# Reading a Nanobody Interface, One Mutation at a Time

Target, a DUF4251 domain-containing protein from Rikenellaceae: MKKLFLSILMVSLVATVAAQDYTKKEVRDEKRTERQQAMVQQLTNALKTHNFTFSASQMTPQFMGPQQALNQWNNYVSVYPGYLEVSLPYVSVAQNVTTVPKRIEINTVRFNFWEDMNSGSQWTLVFQTEWGDVKYVFHLNYDINNGMATLTLVPNMGNTVSYTGTIQAN

Starting binder, a nanobody: EVQLVESGGGQVETGGSLRLSCQASGSTDDILAVAWFRQRPGKEREFVATIIFALGLKTYGSSVKGRFTISRDNAKSTVYLQMNSLKPEDTAVYYCYAFAVGGDSWGQGTQVTVSS

Modelled complex:
Amino acid sequence: MKKLFLSILMVSLVATVAAQDYTKKEVRDEKRTERQQAMVQQLTNALKTHNFTFSASQMTPQFMGPQQALNQWNNYVSVYPGYLEVSLPYVSVAQNVTTVPKRIEINTVRFNFWEDMNSGSQWTLVFQTEWGDVKYVFHLNYDINNGMATLTLVPNMGNTVSYTGTIQAN
Amino acid sequence: EVQLVESGGGQVETGGSLRLSCQASGSTDDILAVAWFRQRPGKEREFVATIIFALGLKTYGSSVKGRFTISRDNAKSTVYLQMNSLKPEDTAVYYCYAFAVGGDSWGQGTQVTVSS
């Protein structure tokens, strides 16, 4: 239902902007809206088929840690059908879990989704894996309107850490 | 170790409400997240809702969003599932699940039956 309302709203906005100003602005607005709708459709399909990459540009440890900027080429979560790859920085601040490395590097075929959820402009996916005797819950939220994603990493040993960034279809 | 006991199940009419409770005991300070799952007759266990404690992040399955609310009472080590606008397809055994330091725990389940 909210997907339909969002699509209708975007089409309606293009129609209302078609006013007196000029066909040149109207054409640019229509092309921008068409590209946005195509991108939303592509990402929606990638999220539904579990075939996407989250690229982190910032991290925030949830317990007494400062925000840190990240290089998106090296900091990501790639989800493929049947395969999960994680490469993320990790800060074990104020926790005495000395066995947790400063990076989380996961490559596994053993992971499962709790739910794929689309609620209008928000997509939320929760998935879980176990790597190196640590279980991880990943909470990924994507906002279609602003293109921002937030990934919250919850290991069963160590700190919860949040990352912000973008999602692309694989 | 964390032990979980669900309660609050029962029979209710379509459109009615129930509140399930999941009371935790044992190493409750180790709990990082609690989730509700359900198993409908003849179906596999499916996700209903979760709350991640550190951030208060809540997520709902698409079939229950807008009707169900998960909440936590820290003082009682209890997580609730408020179920409103119940439908016959919500009939299931509801299970509480705890994601905790050192391991996962499941409750025994509580039956919810929604009559037409």

Structures and outcomes alike are computed, not measured, so whether any of these designs really binds is unknown. Binder residues are numbered sequentially along the chain shown, not by an antibody scheme.

The site is a patch of neighbouring strands with loops at its edge. Target strand residues W114, V126, V137 and V154 offer greasy surface, while T124, Q128, K135, H139 and T152 add polar groups. Target N156, M157, G158 and T160 lie in loops beside them.

In the starting model, binder F99, in CDR3, spans target K135, Y136, V137, V154, P155 and N156. Target W114 meets binder F37, F47, T50 and Y97. Binder T59 sits by target T124, V126 and H139, and binder D104 forms a salt bridge with target K135.

Each variant below is built on the running best, which at first is the starting design. A variant replaces it only when it comes out ahead.

## 1. L32N and T50N

What happens when two binder loops each receive an asparagine? In CDR1, L32 lies against target V154 and N156. In CDR2, T50 touches target W114.

Result: Predicted affinity falls, and the running best stays. The model gives no reliable placement for either asparagine, so the new contacts are unknown. Asparagine is shorter than leucine and may fill less space at position 32, but the two mutations cannot be separated here.

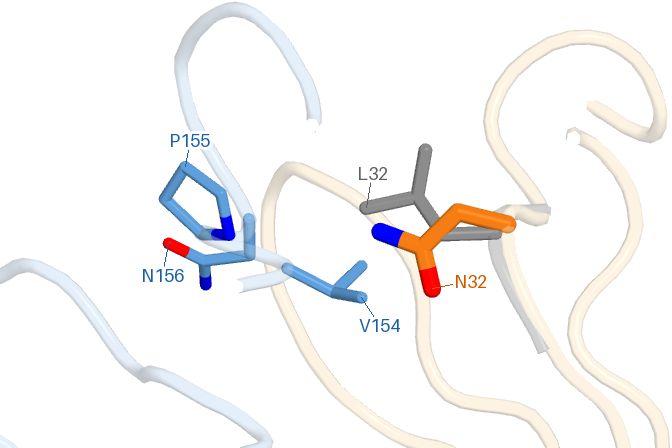
L32N on the binder, near target V154, P155 and N156, with the old side chain in gray, the new one in orange and the target's residues in blue. Dashes in these pictures mark polar contacts in a single prediction; a bond that most other predictions lack is treated as absent in the text.

## 2. L55Q and D104E

Can one loop turn more polar while another keeps its charge but grows longer? Binder L55, in CDR2, rests against target Q62. Binder D104, in CDR3, pairs with target K135 in a salt bridge.

Result: This variant comes out behind in the prediction and is not carried forward. Neither new side chain has a dependable position in the model. Glutamine gives up leucine's greasy character, which may matter, but the pair does not show which mutation is responsible.

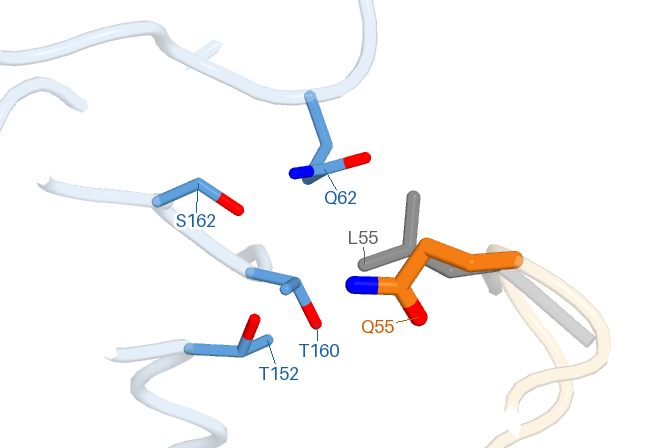
L55Q on the binder, with target Q62, T152, T160 and S162.

## 3. L57I

Does the branching of a greasy side chain matter? Binder L57, in CDR2, sits against target H139 and T152. Isoleucine has the same number of atoms, arranged differently.

Result: The variant is predicted to bind more weakly, so the leucine remains. The modelled pose is too uncertain to show what isoleucine touches. Since the two residues are so alike in size and polarity, the contacts leave this result unexplained.

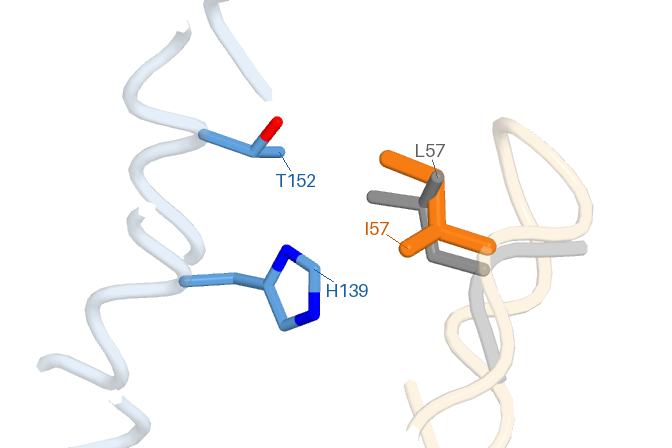
L57I on the binder, with target H139 and T152.

## 4. D104N

How much depends on a single negative charge? Binder D104 holds its salt bridge with target K135. Asparagine is nearly the same size but neutral.

Result: Predicted affinity falls, and D104 is kept. No trustworthy contacts emerge for N104. The likely reason is the missing charge, because a neutral side chain cannot form a salt bridge with the target's lysine.

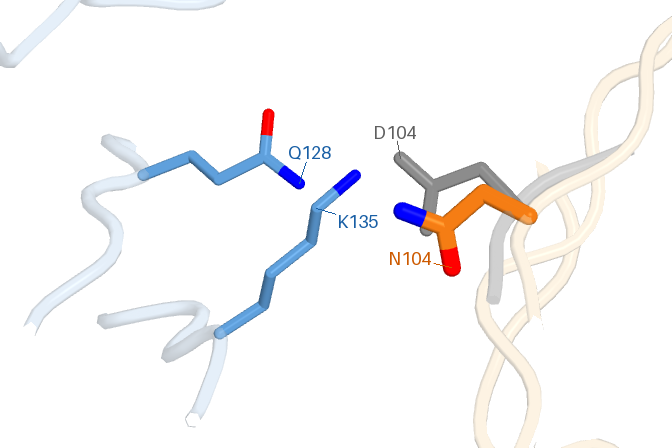
D104N on the binder, laid onto the earlier pose, with target Q128 and K135.

## 5. Y97N and F99L

What if CDR3 trades both of these aromatic residues for non-aromatic ones? Binder Y97 lies against target W114 and hydrogen-bonds to target Q128. Binder F99 covers target K135, Y136, V137, V154, P155 and N156.

Result: The variant falls behind the running best, which does not change. The new contacts cannot be read with confidence. Losing two aromatic rings probably costs packing, though the separate shares of Y97N and F99L stay unknown.

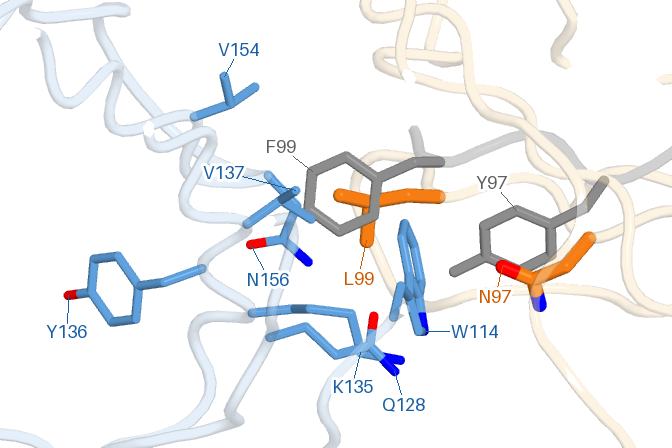
Y97N and F99L on the binder, with target W114, Q128, K135, Y136, V137, V154 and N156.

## 6. A100I and D104E

Is there room for more bulk in CDR3 alongside a longer acid? Binder A100 makes only slight contact with target N156. Binder D104 forms the salt bridge with target K135.

Result: Predicted affinity is about level, so the running best is retained. I100 still only grazes target N156, and E104 keeps the salt bridge with target K135. Elsewhere, binder T50 loses its contact with target W114. Preserving the negative charge plausibly helps the variant hold its ground.

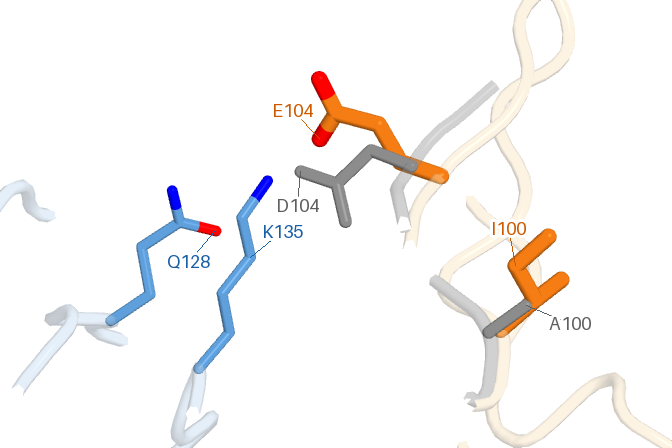
A100I and D104E on the binder, with target Q128 and K135.

## 7. Y97F and V101A

What do a hydroxyl and a little bulk contribute to CDR3? Binder Y97 touches target W114 and hydrogen-bonds to target Q128. Binder V101 only brushes target N156.

Result: The prediction puts this variant behind, and neither mutation is adopted. The model offers no firm contacts for F97 or A101. Phenylalanine lacks the hydroxyl needed for tyrosine's hydrogen bond, a possible cause, but V101A changed at the same time.

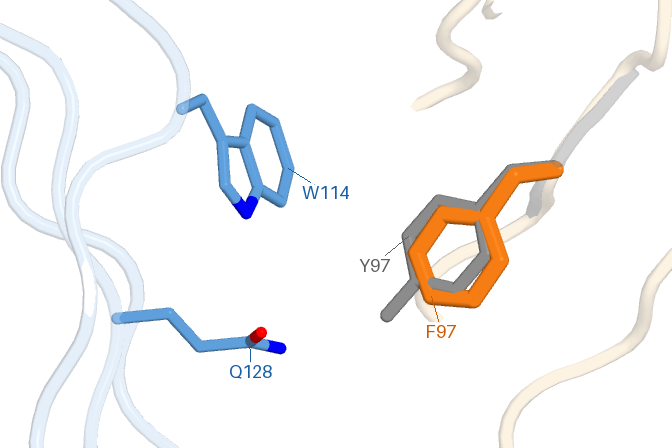
Y97F on the binder, laid onto the earlier pose, with target W114 and Q128.

## 8. V101Q

What can a longer, polar side chain do at the edge of CDR3? Binder V101 has just a light contact with target N156. Glutamine brings an amide group.

Result: The variant is predicted to bind more tightly and becomes the running best, so V101Q is carried forward. The side chain of Q101 now hydrogen-bonds to the backbone of target G158. That polar contact, which valine's side chain cannot make, is the likely gain.

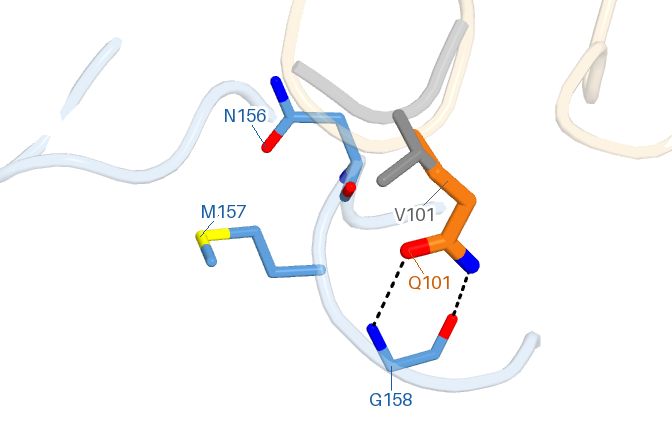
V101Q on the binder, with target N156, M157 and G158.

## 9. L32K

Could CDR1 use a long, positively charged side chain? In the running best, binder L32 rests against target V154.

Result: Predicted affinity rises by a large margin, and L32K joins V101Q in the new running best. K32 lies against target N156, and its side chain hydrogen-bonds to the backbone of target G158.

The neighbourhood also shifts. Q101 gives up its own bond to G158, but now forms a backbone-to-backbone hydrogen bond with target N156 and touches target M157. Binder G102 loses its backbone bond to N156, while D104 gains packing against target K135. Lysine's length and polarity probably suit this loop.

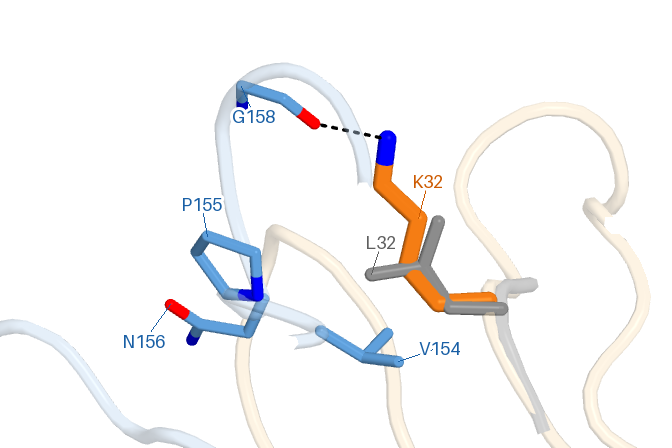
L32K on the binder, with target V154, P155, N156 and G158.

## 10. L57I

How does isoleucine fare at position 57 in this new background? Binder L57 again sits against target H139 and T152.

Result: Little changes in the prediction, and the leucine stays. I57 touches the same two target residues. Similar size and greasiness would fit this near-tie, but they do not explain why the same mutation came out behind in the earlier background.

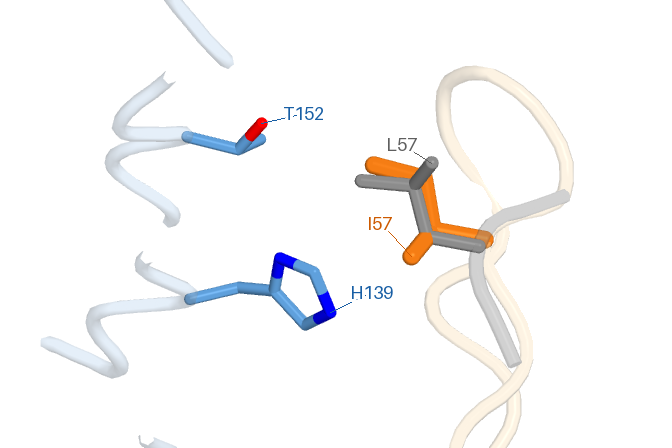
L57I on the binder, with target H139 and T152.

## 11. D104E

What does one extra carbon do when the charge is unchanged? Binder D104 both touches target K135 and forms a salt bridge with it.

Result: The variant comes out roughly even, so D104 is retained. E104 still lies against target K135 and hydrogen-bonds to target Q128, though the salt bridge is no longer seen. Binder K32 gains contact with target V154, and the backbone of Q101 hydrogen-bonds to target N156. Keeping an acid here may be what limits the cost.

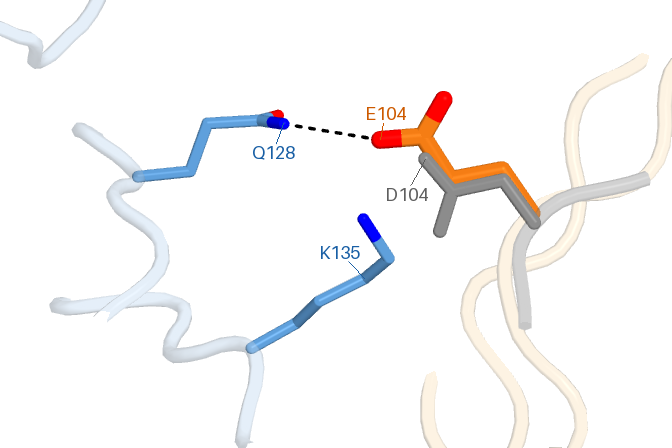
D104E on the binder, with target Q128 and K135.

## 12. F99Y and D104P

Can CDR3 take a hydroxyl on its central ring and a proline nearby? Binder F99 spans target K135, Y136, V137, V154, P155 and N156. Binder D104 touches and salt-bridges target K135.

Result: Predicted affinity drops sharply, and both original residues stay. The model finds no convincing pose for either replacement. Proline carries no charge to pair with target K135, which probably hurts, but the effect of F99Y is not isolated.

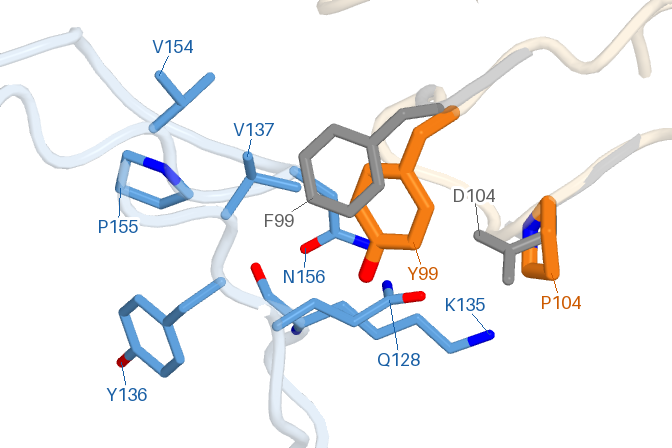
F99Y and D104P on the binder, laid onto the earlier pose, with target Q128, K135, Y136, V137, V154, P155 and N156.

## 13. A33L and L55T

What if CDR1 gains greasy bulk while CDR2 gives some up? Binder A33 has no steady contact with the target. Binder L55 sits against target T152.

Result: The variant comes out ahead in the prediction, and both mutations enter the running best. L33 now lies against target W114 and V137, while T55 has only a faint contact with target T160. Binder I52 picks up target T152 as L57 loses its packing there. The new greasy contact from L33 is a likely contributor, but the two mutations were not tested apart.

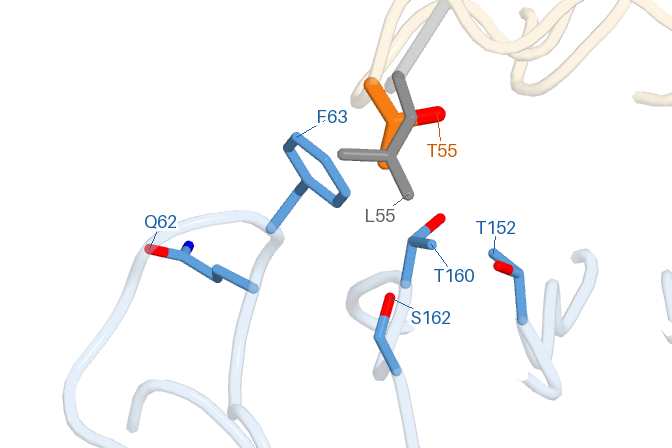
L55T on the binder, with target Q62, F63, T152, T160 and S162.

## 14. L57E

Would an acid do as well as leucine in CDR2? By now binder L57 has only slight contact with target H139 and T152.

Result: Predicted affinity is nearly unchanged, and L57 remains. E57 hydrogen-bonds to target N141 and T152. These polar contacts may offset the lost greasy surface, leaving no clear advantage either way.

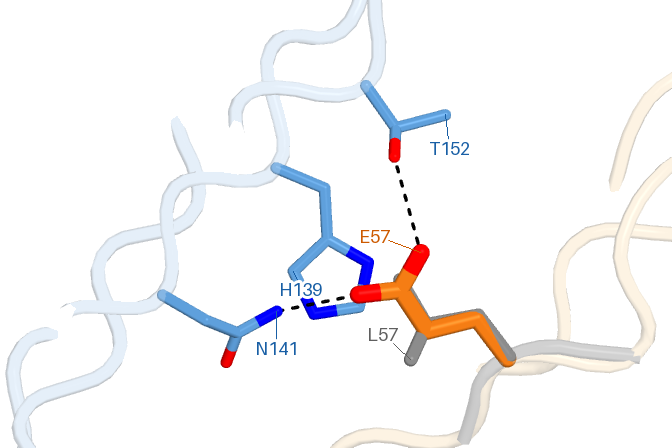
L57E on the binder, with target H139, N141 and T152.

## 15. D104G

What is left at position 104 without a side chain? Binder D104 holds the salt bridge with target K135, and glycine has only a hydrogen in its place.

Result: The variant is predicted to bind far more weakly, so D104 stays. G104 has no steady contact with the target. Binder T50 moves against target H139, but Q101 loses its contact with target M157 and exchanges its backbone-to-backbone bond with target N156 for another hydrogen bond from its backbone. Loss of the acid's charge is the likeliest reason.

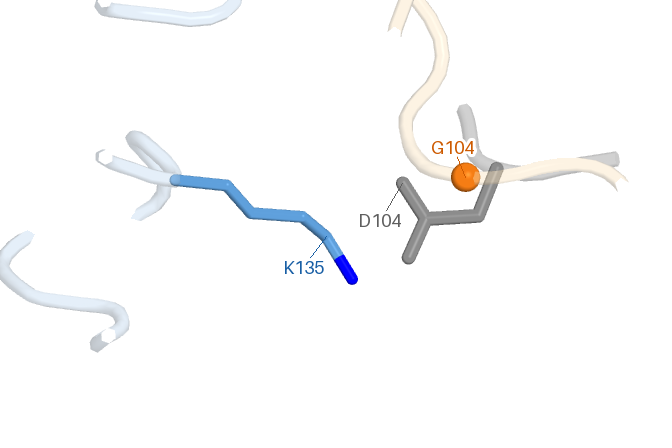
D104G on the binder, with target K135.

## 16. F99D

Could an acid stand in for the central ring of CDR3? Binder F99 lies across target K135, Y136, V137, V154, P155 and N156. Aspartate is small and charged, and a target lysine is close by.

Result: Predicted affinity falls by a large margin, and F99 is kept. D99 keeps only faint contacts with target K135, V137, V154 and N156. Binder L33 gains contact with target V154, and Y97 hydrogen-bonds to target K135, yet neither makes up the difference. A small charged group probably cannot replace a broad greasy ring here.

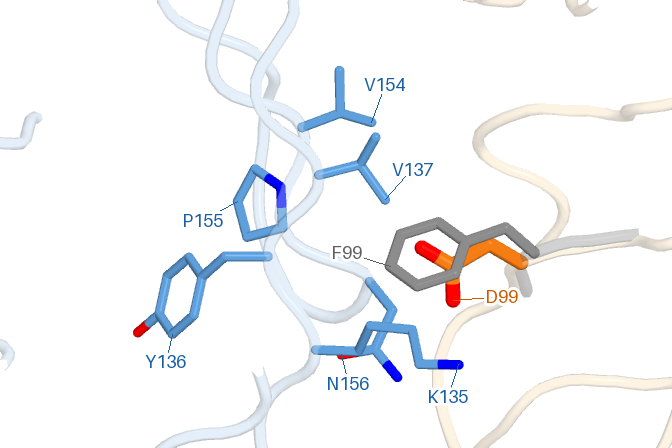
F99D on the binder, with target K135, Y136, V137, V154, P155 and N156.

## 17. T59D

Does CDR2 accept a negative charge where threonine sits? Binder T59 lies against target T124 and V126 and hydrogen-bonds to target H139.

Result: This variant comes out far behind, and T59 stays. D59 still touches target T124 and hydrogen-bonds to both H139 and N141, but its contact with target V126 is gone. Binder T50 gains target H139, while Q101 loses M157. Placing a charge near greasy V126 is a plausible cost that the extra hydrogen bond does not repay.

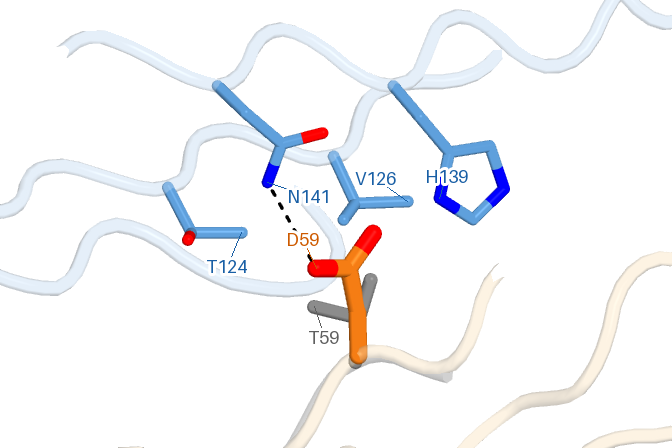
T59D on the binder, with target T124, V126, H139 and N141.

## The overall best

The best design overall is the variant from trial 13. It carries V101Q, L32K, A33L and L55T, and is predicted to bind far more tightly than the starting design.

Final binder: EVQLVESGGGQVETGGSLRLSCQASGSTDDIKLVAWFRQRPGKEREFVATIIFATGLKTYGSSVKGRFTISRDNAKSTVYLQMNSLKPEDTAVYYCYAFAQGGDSWGQGTQVTVSS

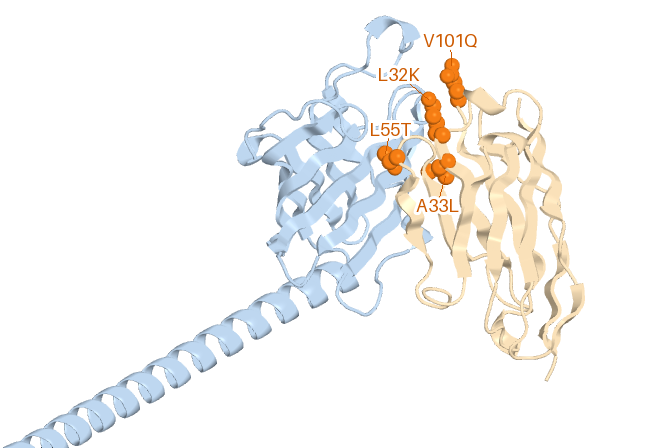
The whole final complex, with the target in pale blue, the binder in pale orange and the side chains that differ from the start as orange spheres.

## What this target wants from a binder

The predictions favor a large aromatic residue at the centre of CDR3. Binder F99 covers the strand surface around target V137 and V154, and aspartate there is very costly. Leucine and tyrosine appeared only in losing pairs, so their own effects remain open.

Position 104 wants an acid facing target K135. Asparagine and glycine both lose, glycine heavily, while glutamate alone is about as good as aspartate. Proline also lost heavily, though alongside F99Y.

Near the target's N156 to G158 loop, the predictions favor longer polar side chains: lysine at 32 and glutamine at 101. Asparagine at 32 lost together with T50N, so that failure cannot be pinned on it.

Around target W114, greasy and aromatic contacts look useful. Binder F37, F47 and Y97 supply them, and L33 adds another, though its benefit was never separated from L55T. Y97 changed only in losing pairs, so keeping tyrosine is the cautious choice.

In CDR2, keep the small, uncharged T59 beside target T124, V126 and H139, and avoid aspartate there. Position 57 is more forgiving in the later backgrounds, where isoleucine and glutamate both come out about even with leucine. The broader lesson is to match each part of the surface: greasy bulk over the strands, an acid by the lysine and reaching polar groups at the loop.